# Designing a minibinder for a bacterial STAS domain

The binder covers a mostly helical face of its target, a bacterial STAS domain-containing protein. Nonpolar side chains mingle there with small polar residues and scattered charges. The binder has 79 residues and three helices. All structures and binding effects here are computational predictions rather than laboratory measurements.

Target sequence: MVSITCEEHDGVIVMSVDGEFFLDSIDYAEEMWKKQVAKRPKVIGINCKNIKFVDSSAIGILVKFLHSAMRAHIEMIIYDLSGTILNVFKTAKLGNFFNIMNGKQFEKIYLQQGRRGPHKK

Starting binder: MKELTFEELLEADDVTFEDIFLFLISNAKEIAKESLSPEDKEILIQFAEEAYENFTKREGESEEMREFFLKLIDKLKKN

This is the structural model for those sequences.
Amino acid sequence: MVSITCEEHDGVIVMSVDGEFFLDSIDYAEEMWKKQVAKRPKVIGINCKNIKFVDSSAIGILVKFLHSAMRAHIEMIIYDLSGTILNVFKTAKLGNFFNIMNGKQFEKIYLQQGRRGPHKK
Amino acid sequence: MKELTFEELLEADDVTFEDIFLFLISNAKEIAKESLSPEDKEILIQFAEEAYENFTKREGESEEMREFFLKLIDKLKKN
């Protein structure tokens, strides 16, 4: 069973995926994805920190999301991949197609309040 | 032989579950052209077997897709 929660941060949406992401979950995941795309964000981040297990269908739906994002001109980021999931991504060289990073990097780049430096000069 | 590159997938107006399967297997087939560690071969074989099992669960059995899958498995085992 998978749980997906979505949070919006000034044009950035974070989809946090929790639990077991299998074939029986992909229609629910796609429905949730489509709802976020309809909001026309600039960025959608897929938070993978709490994913326990995936199968090939979960990886496949991420490919479908990437196709969707690119056609909608949305930047899709996958972050905090670890364990067996990361091993599959590395071995299948899916990192060649996805923008993958850790959560601290994602937060720094996309979840800051738009400020790059102080005005203290 | 039926193959689907990432670029071809991006050009499609609509992406089906079959298209995703074809891409995943085609991508693994390209990787299988290179020398692989025993661990990486096992990961890709398991991934491909899982992808085909899930394809049949959702789309039903297809002789064409089965042949495509089996050619990949043979290539990986010979790697």

Every mutation is in the binder. Each design is built from and compared with the working design, the best one so far, which begins as the starting binder.

1. Following F17W and R58K, how does binding compare with the working design? Result: it is predicted to be worse. In helix 2, Phe17 rests against target Leu23 and Ile26; the larger tryptophan keeps Ile26 but trades Leu23 for Gly60 and Ile61. Lys58 in helix 3 preserves arginine's salt bridge to target Asp27. Hydrogen bonds to target Lys64 and Thr91 disappear elsewhere, suggesting that the changes disturb the wider fit.

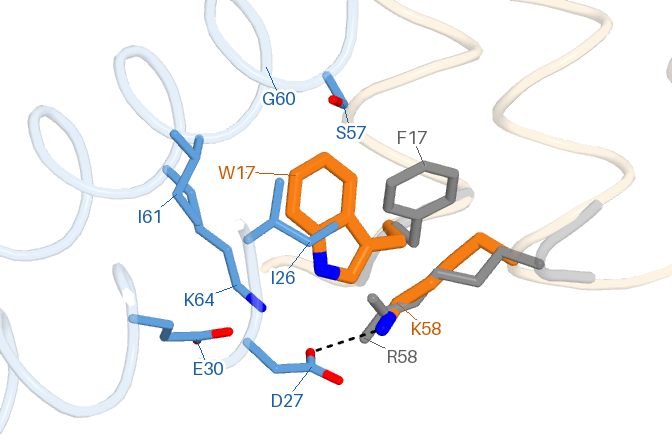
F17W and R58K near target Ile26, Asp27, Gly60 and Ile61, with old side chains gray, new ones orange and target residues blue. Only one of the repeated predictions is pictured each time, with dashes for its possible hydrogen bonds; the discussion ignores those that don't recur across predictions.

2. Do A12Q and N27V strengthen, weaken or preserve binding? Result: they weaken it greatly, by this estimate. Ala12, in the loop after helix 1, makes backbone hydrogen bonds with target His67 and Arg71. Asn27 in helix 2 bonds to the backbone of target Ala92, which a valine side chain cannot do. The variant has no reliable modelled placement, so the cause stays open.

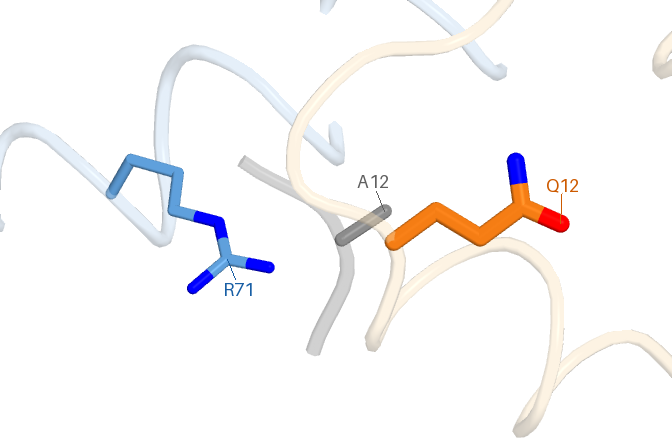
A12Q beside target Arg71.

3. Does the A12L and V15P variant bind less or more avidly? Result: more avidly, in the prediction. Both positions lie in the loop after helix 1. Leu12 keeps the backbone bond to target His67, though not to Arg71. Pro15 retains valine's backbone bond to target Lys64 and its contact with His67, while binder Asp14 gains a salt bridge to Lys64. Proline restricts the backbone and may steady this loop, but neither mutation is tested alone. This becomes the working design.

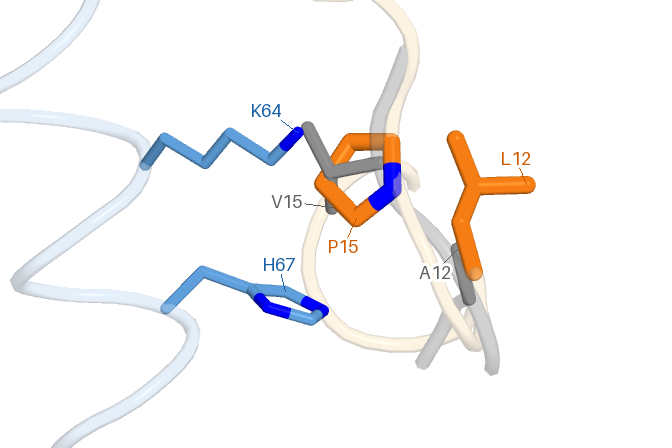
V15P and A12L beside target Lys64 and His67.

4. Are D40Y, I43G and F47Y good or bad news for binding? Result: very bad news, as modelled. All sit in helix 3. Tyr40, like aspartate, hydrogen-bonds to target Thr91, now through that residue's backbone. Gly43 gives up isoleucine's packing against target Val88 and Thr91, and Tyr47 leaves target Ser56 and Ile59 for Ala92, keeping Val88. The binder loop also loses its bonds to target Lys64. Removing nonpolar bulk and adding helix-destabilizing glycine plausibly loosens the fit.

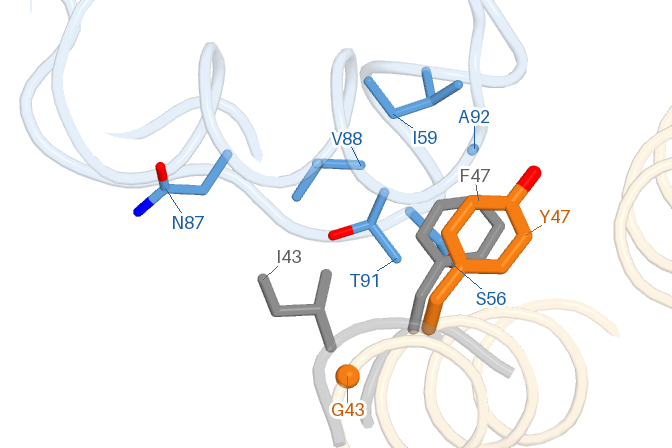
F47Y and I43G near target Ser56, Ile59, Val88, Thr91 and Ala92.

5. Would L9T, L24R and E50H make a stronger or weaker binder? Result: a much weaker one, by prediction. Leu9 in helix 1 grazes target Val63 and His67, Leu24 in helix 2 lies near target Ile59 and Val63, and Glu50 in helix 3 bonds to the backbone of target Ser56. No dependable bound arrangement emerges. Arginine's charge probably suits the nonpolar surroundings of position 24 poorly, though the other mutations may contribute.

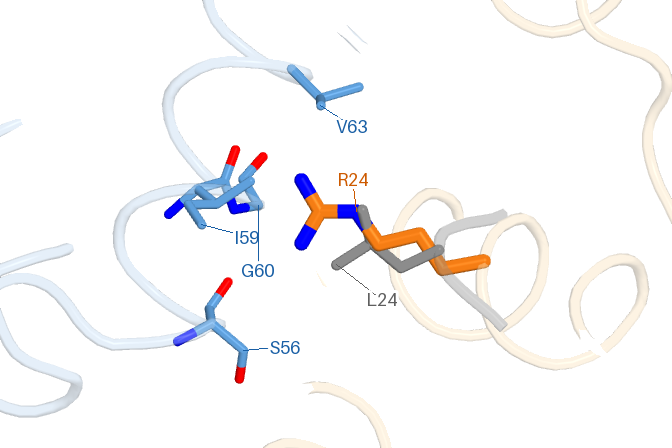
L24R near target Ser56, Ile59, Gly60 and Val63, with the variant laid onto the earlier design's pose.

6. After L24M and N27M, how does binding compare? Result: it is predicted to be far worse. In helix 2, Met24 meets target Ile59 and Gly60 more fully than leucine does. Met27 touches target Ala92 and Leu94 but lacks asparagine's hydrogen bond. Binder Asp14 also loses its salt bridge, and binder Glu50 its packing against target Ser56. The added nonpolar contact apparently cannot offset these losses.

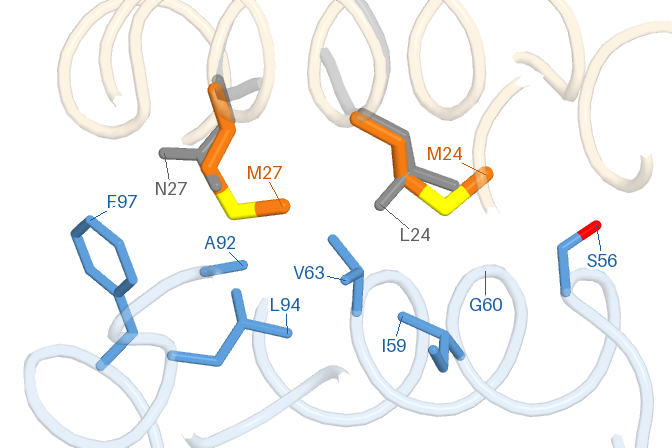
L24M and N27M near target Ile59, Gly60, Ala92 and Leu94.

7. Do P15V, F17W and S62T strengthen, weaken or preserve binding? Result: they weaken it, by this estimate. The restored Val15 touches target His67 but misses the backbone bond to Lys64. It makes that bond in the starting binder, so valine itself does not forbid it. Trp17 again leaves target Leu23, spreading toward Gly60, Ile61 and Lys64, and may be displacing the nearby loop. Binder loop position 62 makes no lasting target contact as serine or threonine.

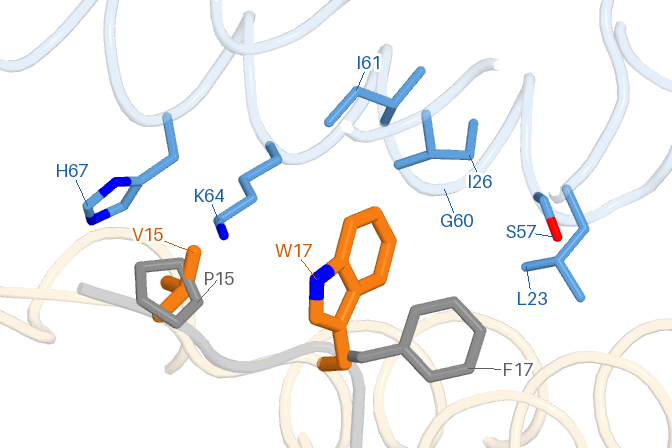
F17W and P15V near target Leu23, Ile26, Gly60, Lys64 and His67.

8. Does the I20T and E50H variant bind less or more avidly? Result: far less avidly, as computed. Ile20 in helix 2 lies against target Gly60 and Lys64, while Glu50 engages target Asp55 and Ser56. Neither replacement holds a consistent contact, and the binder shifts on the target. The smaller, more polar threonine may fill isoleucine's space poorly, although histidine could equally be responsible.

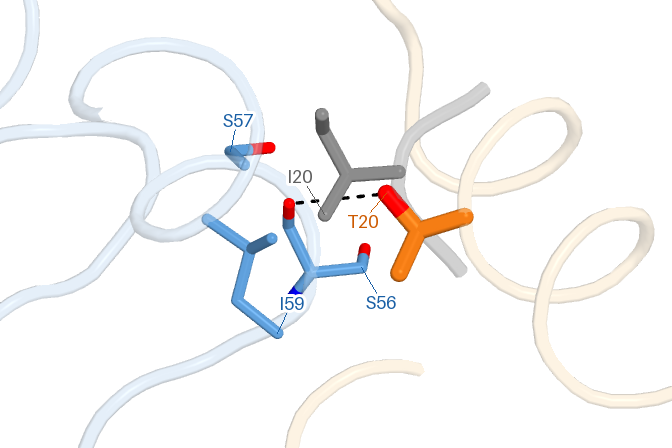
I20T near target Ser56, Ser57 and Ile59, with the old binder laid onto the new pose.

9. What kind of news are F17R and L44S for binding? Result: very bad news, in the prediction. Arg17 exchanges phenylalanine's packing against target Leu23 and Ile26 for a salt bridge to Asp27. In helix 3, Leu44 covers target Thr91 and Ala92, whereas serine only brushes Thr91. Bonds to target Lys64 and Thr91 vanish elsewhere. An exposed salt bridge competes with water and probably repays little of the lost packing.

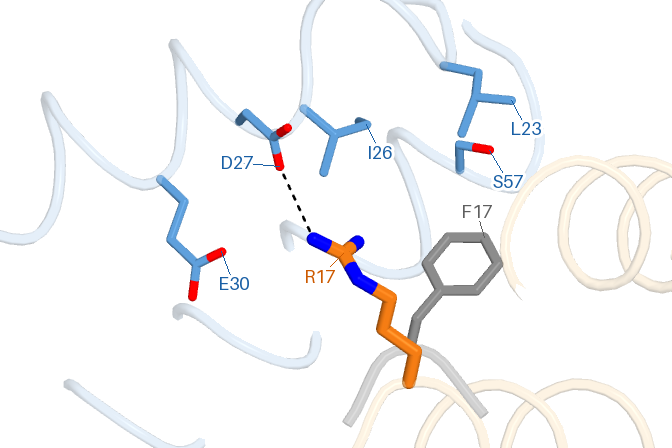
F17R near target Leu23, Ile26 and Asp27.

10. Would I20H and N54W give a stronger or weaker binder? Result: a far weaker one is expected. Histidine puts a polar ring where Ile20 meets target Gly60 and Lys64. Asn54 in helix 3 hydrogen-bonds to target Asp55, Ser56 and Ser57, a job for which bulky tryptophan seems ill suited. The variant cannot be placed with confidence, so these explanations remain guesses.

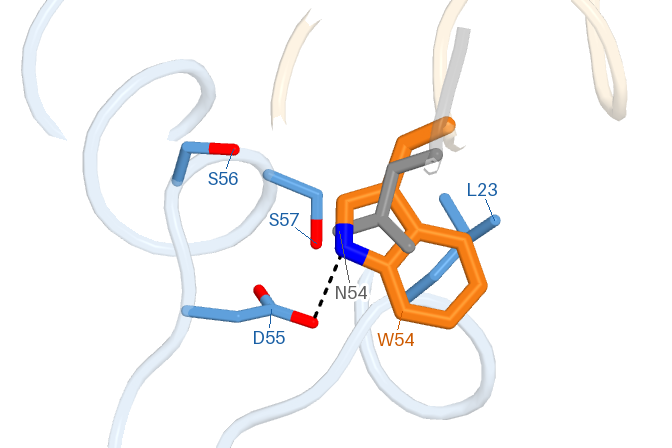
N54W near target Leu23, Asp55, Ser56 and Ser57.

11. With L10M, I31V and E50D, how does binding compare? Result: it is predicted to be better. Met10 in helix 1 keeps leucine's contacts with target His67 and Met70 but drops a backbone bond to Arg71. Val31 in helix 2 still meets target Ala92 and Lys93. The shorter Asp50 keeps the backbone bond to target Ser56 and adds a bond to its side chain, despite sitting near negatively charged Asp55.

Elsewhere, binder Ile20 gains target Val63 and binder Phe23 gains target Leu94, while binder Asp14 loses its salt bridge. A snugger fit may explain the gain, though no single mutation can be credited. All three enter the working design.

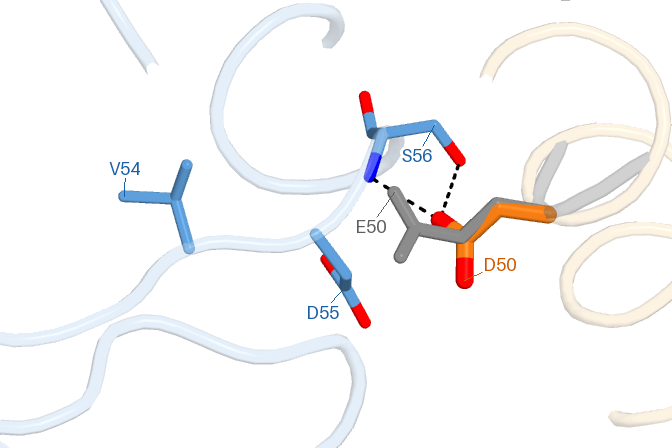
E50D beside target Val54, Asp55 and Ser56.

12. Do E11Q and F23W strengthen, weaken or preserve binding? Result: they weaken it, by this estimate. Position 11 in helix 1 only skims target Arg71, whether charged or neutral. In helix 2, Trp23 meets the same target residues as phenylalanine: Val63, Leu94 and Phe97. Binder Phe17, however, moves off target Leu23 toward Ile61 and Lys64. The larger ring may nudge the helix, but the contacts offer no clear explanation.

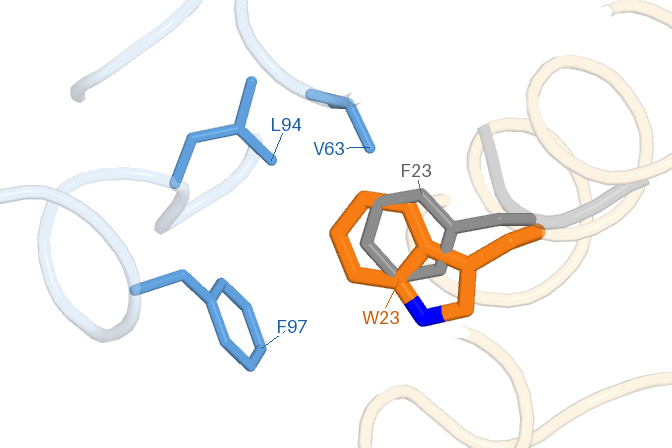
F23W against target Val63, Leu94 and Phe97.

13. Does the F6K and F23M variant bind less or more avidly? Result: less avidly, as modelled. Phe6 in helix 1 lies against target Leu66 and Phe97, and lysine keeps only Phe97. Met23 retains target Val63 and Phe97 but loses Leu94, and binder Pro15 loses its bond to target Lys64. Flexible chains probably cover this nonpolar patch less well than the rings do.

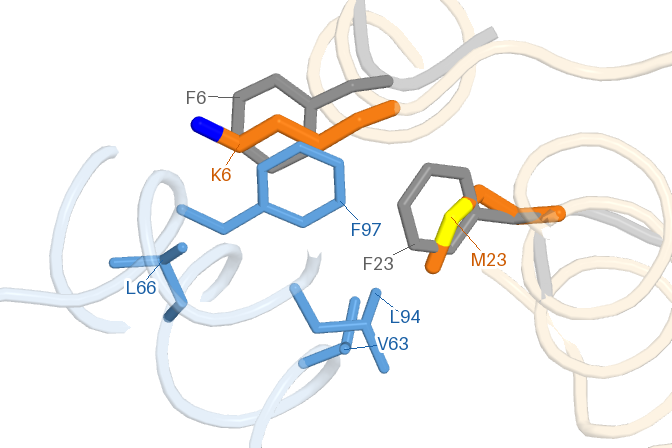
F23M and F6K near target Val63, Leu66, Leu94 and Phe97.

14. Do L24V and F47W bring good or bad news for binding? Result: very bad news, by prediction. Leu24 now reaches target Leu94, which the shorter valine scarcely touches. Trp47 keeps phenylalanine's partners, target Ser56, Ile59 and Val88, while binder Pro15 again loses its bond to target Lys64. A gap at one position and crowding at the other are plausible, though the contacts hardly explain so large a drop.

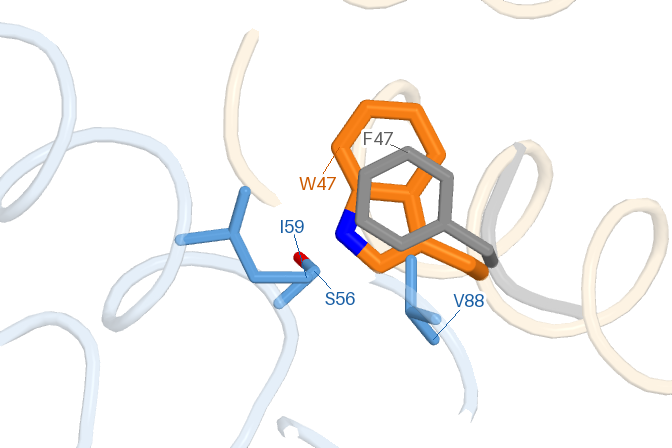
F47W against target Ser56, Ile59 and Val88.

15. Would L9F and D40E make a stronger or weaker binder? Result: neither; predicted binding is comparable. Phe9 settles against target Val63, Lys64 and His67, where leucine makes only slight contact. The longer Glu40 still touches target Thr91 but loses aspartate's hydrogen bond, and binder Ile20 loses target Val63. Gains and losses may cancel, and the working design stays unchanged.

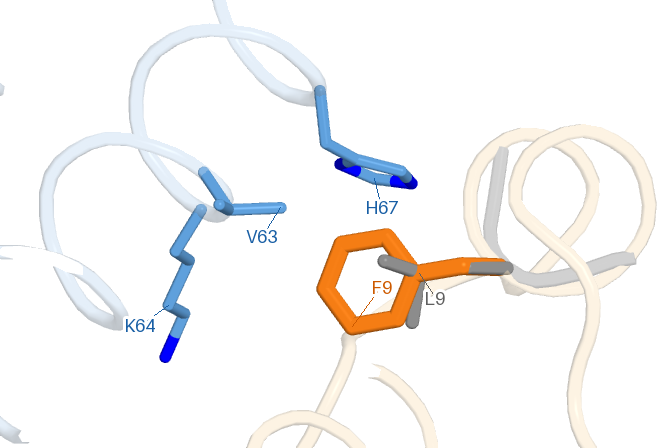
L9F near target Val63, Lys64 and His67.

16. Following F17W, N27V and R58K, how does binding compare? Result: it is predicted to be worse. Trp17 once more abandons target Leu23 for Gly60, Ile61 and Lys64. Val27 replaces asparagine's hydrogen bond with packing against target Ala92 and Phe97, so valine here need not prevent docking. Lys58 keeps target Leu23 but loses Ile26 and the Asp27 salt bridge. Lysine holds that bridge in design 1, so the loss probably depends on its surroundings.

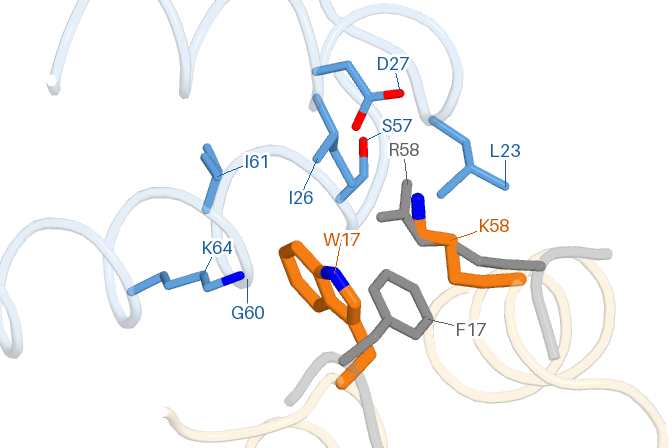
F17W and R58K near target Leu23, Ile26, Asp27, Gly60 and Lys64.

17. Do L9S, I20L and V31Q strengthen, weaken or preserve binding? Result: they weaken it greatly, by this estimate. Leu9 lies near target Val63 and His67, Ile20 meets target Gly60, Val63 and Lys64, and Val31 meets target Ala92 and Lys93. Serine and glutamine make two nonpolar positions polar, while leucine changes the branching at position 20. Any could spoil the fit, and without a trustworthy bound model the cause is unresolved.

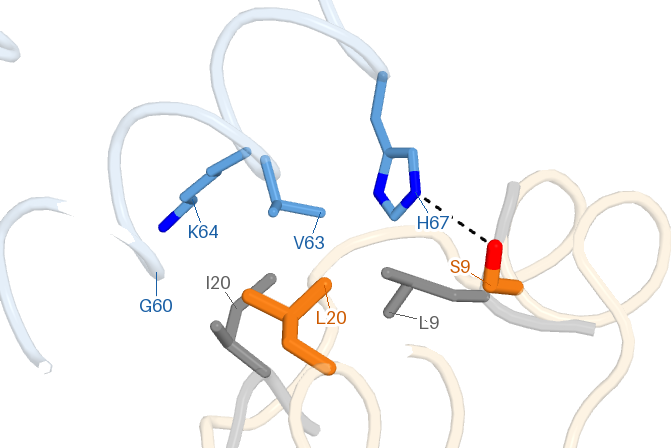
I20L and L9S near target Gly60, Val63, Lys64 and His67.

The best design overall is design 11, carrying L10M, A12L, V15P, I31V and E50D. It is predicted to bind far better than the starting binder, and its interface is modelled with confidence.

Final binder: MKELTFEELMELDDPTFEDIFLFLISNAKEVAKESLSPEDKEILIQFAEDAYENFTKREGESEEMREFFLKLIDKLKKN

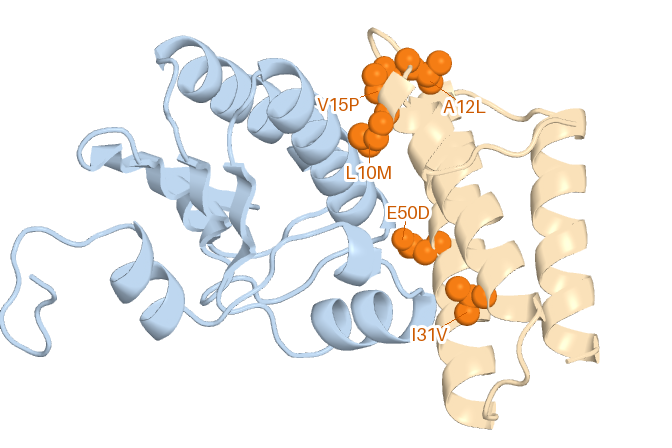
The final complex, with the target pale blue, the binder pale orange and side chains that differ from the start as orange spheres.

What does this target want? Since mutations always come in groups, each preference is an inference. The predictions favor well-fitted nonpolar side chains across the interface. Binder Phe6 and Phe23 flank target Phe97, binder Phe17 covers target Leu23 and Ile26, and binder Ile20 lies over target Gly60 and Val63. Binder Ile43, Leu44 and Phe47 span the patch around target Ile59, Val88, Thr91 and Ala92. Leucine suits binder position 24, and position 9 appears to accept leucine or phenylalanine.

Around that packing, the predictions favor compact hydrogen-bonding residues: binder Asn27 at the backbone of target Ala92, binder Asp40 at target Thr91, and binder Asp50 and Asn54 at target Ser56. Binder Asp13 and Arg58 supply salt bridges to target Arg71 and Asp27, and the loop carrying Leu12 and Pro15 holds target Lys64 and His67.

The predictions argue against making the nonpolar positions polar or charged, cutting them down to glycine or serine, or giving up Asn27's hydrogen bond for extra packing. Larger is no safer: every design with tryptophan at binder position 17, 23, 47 or 54 is predicted to bind worse.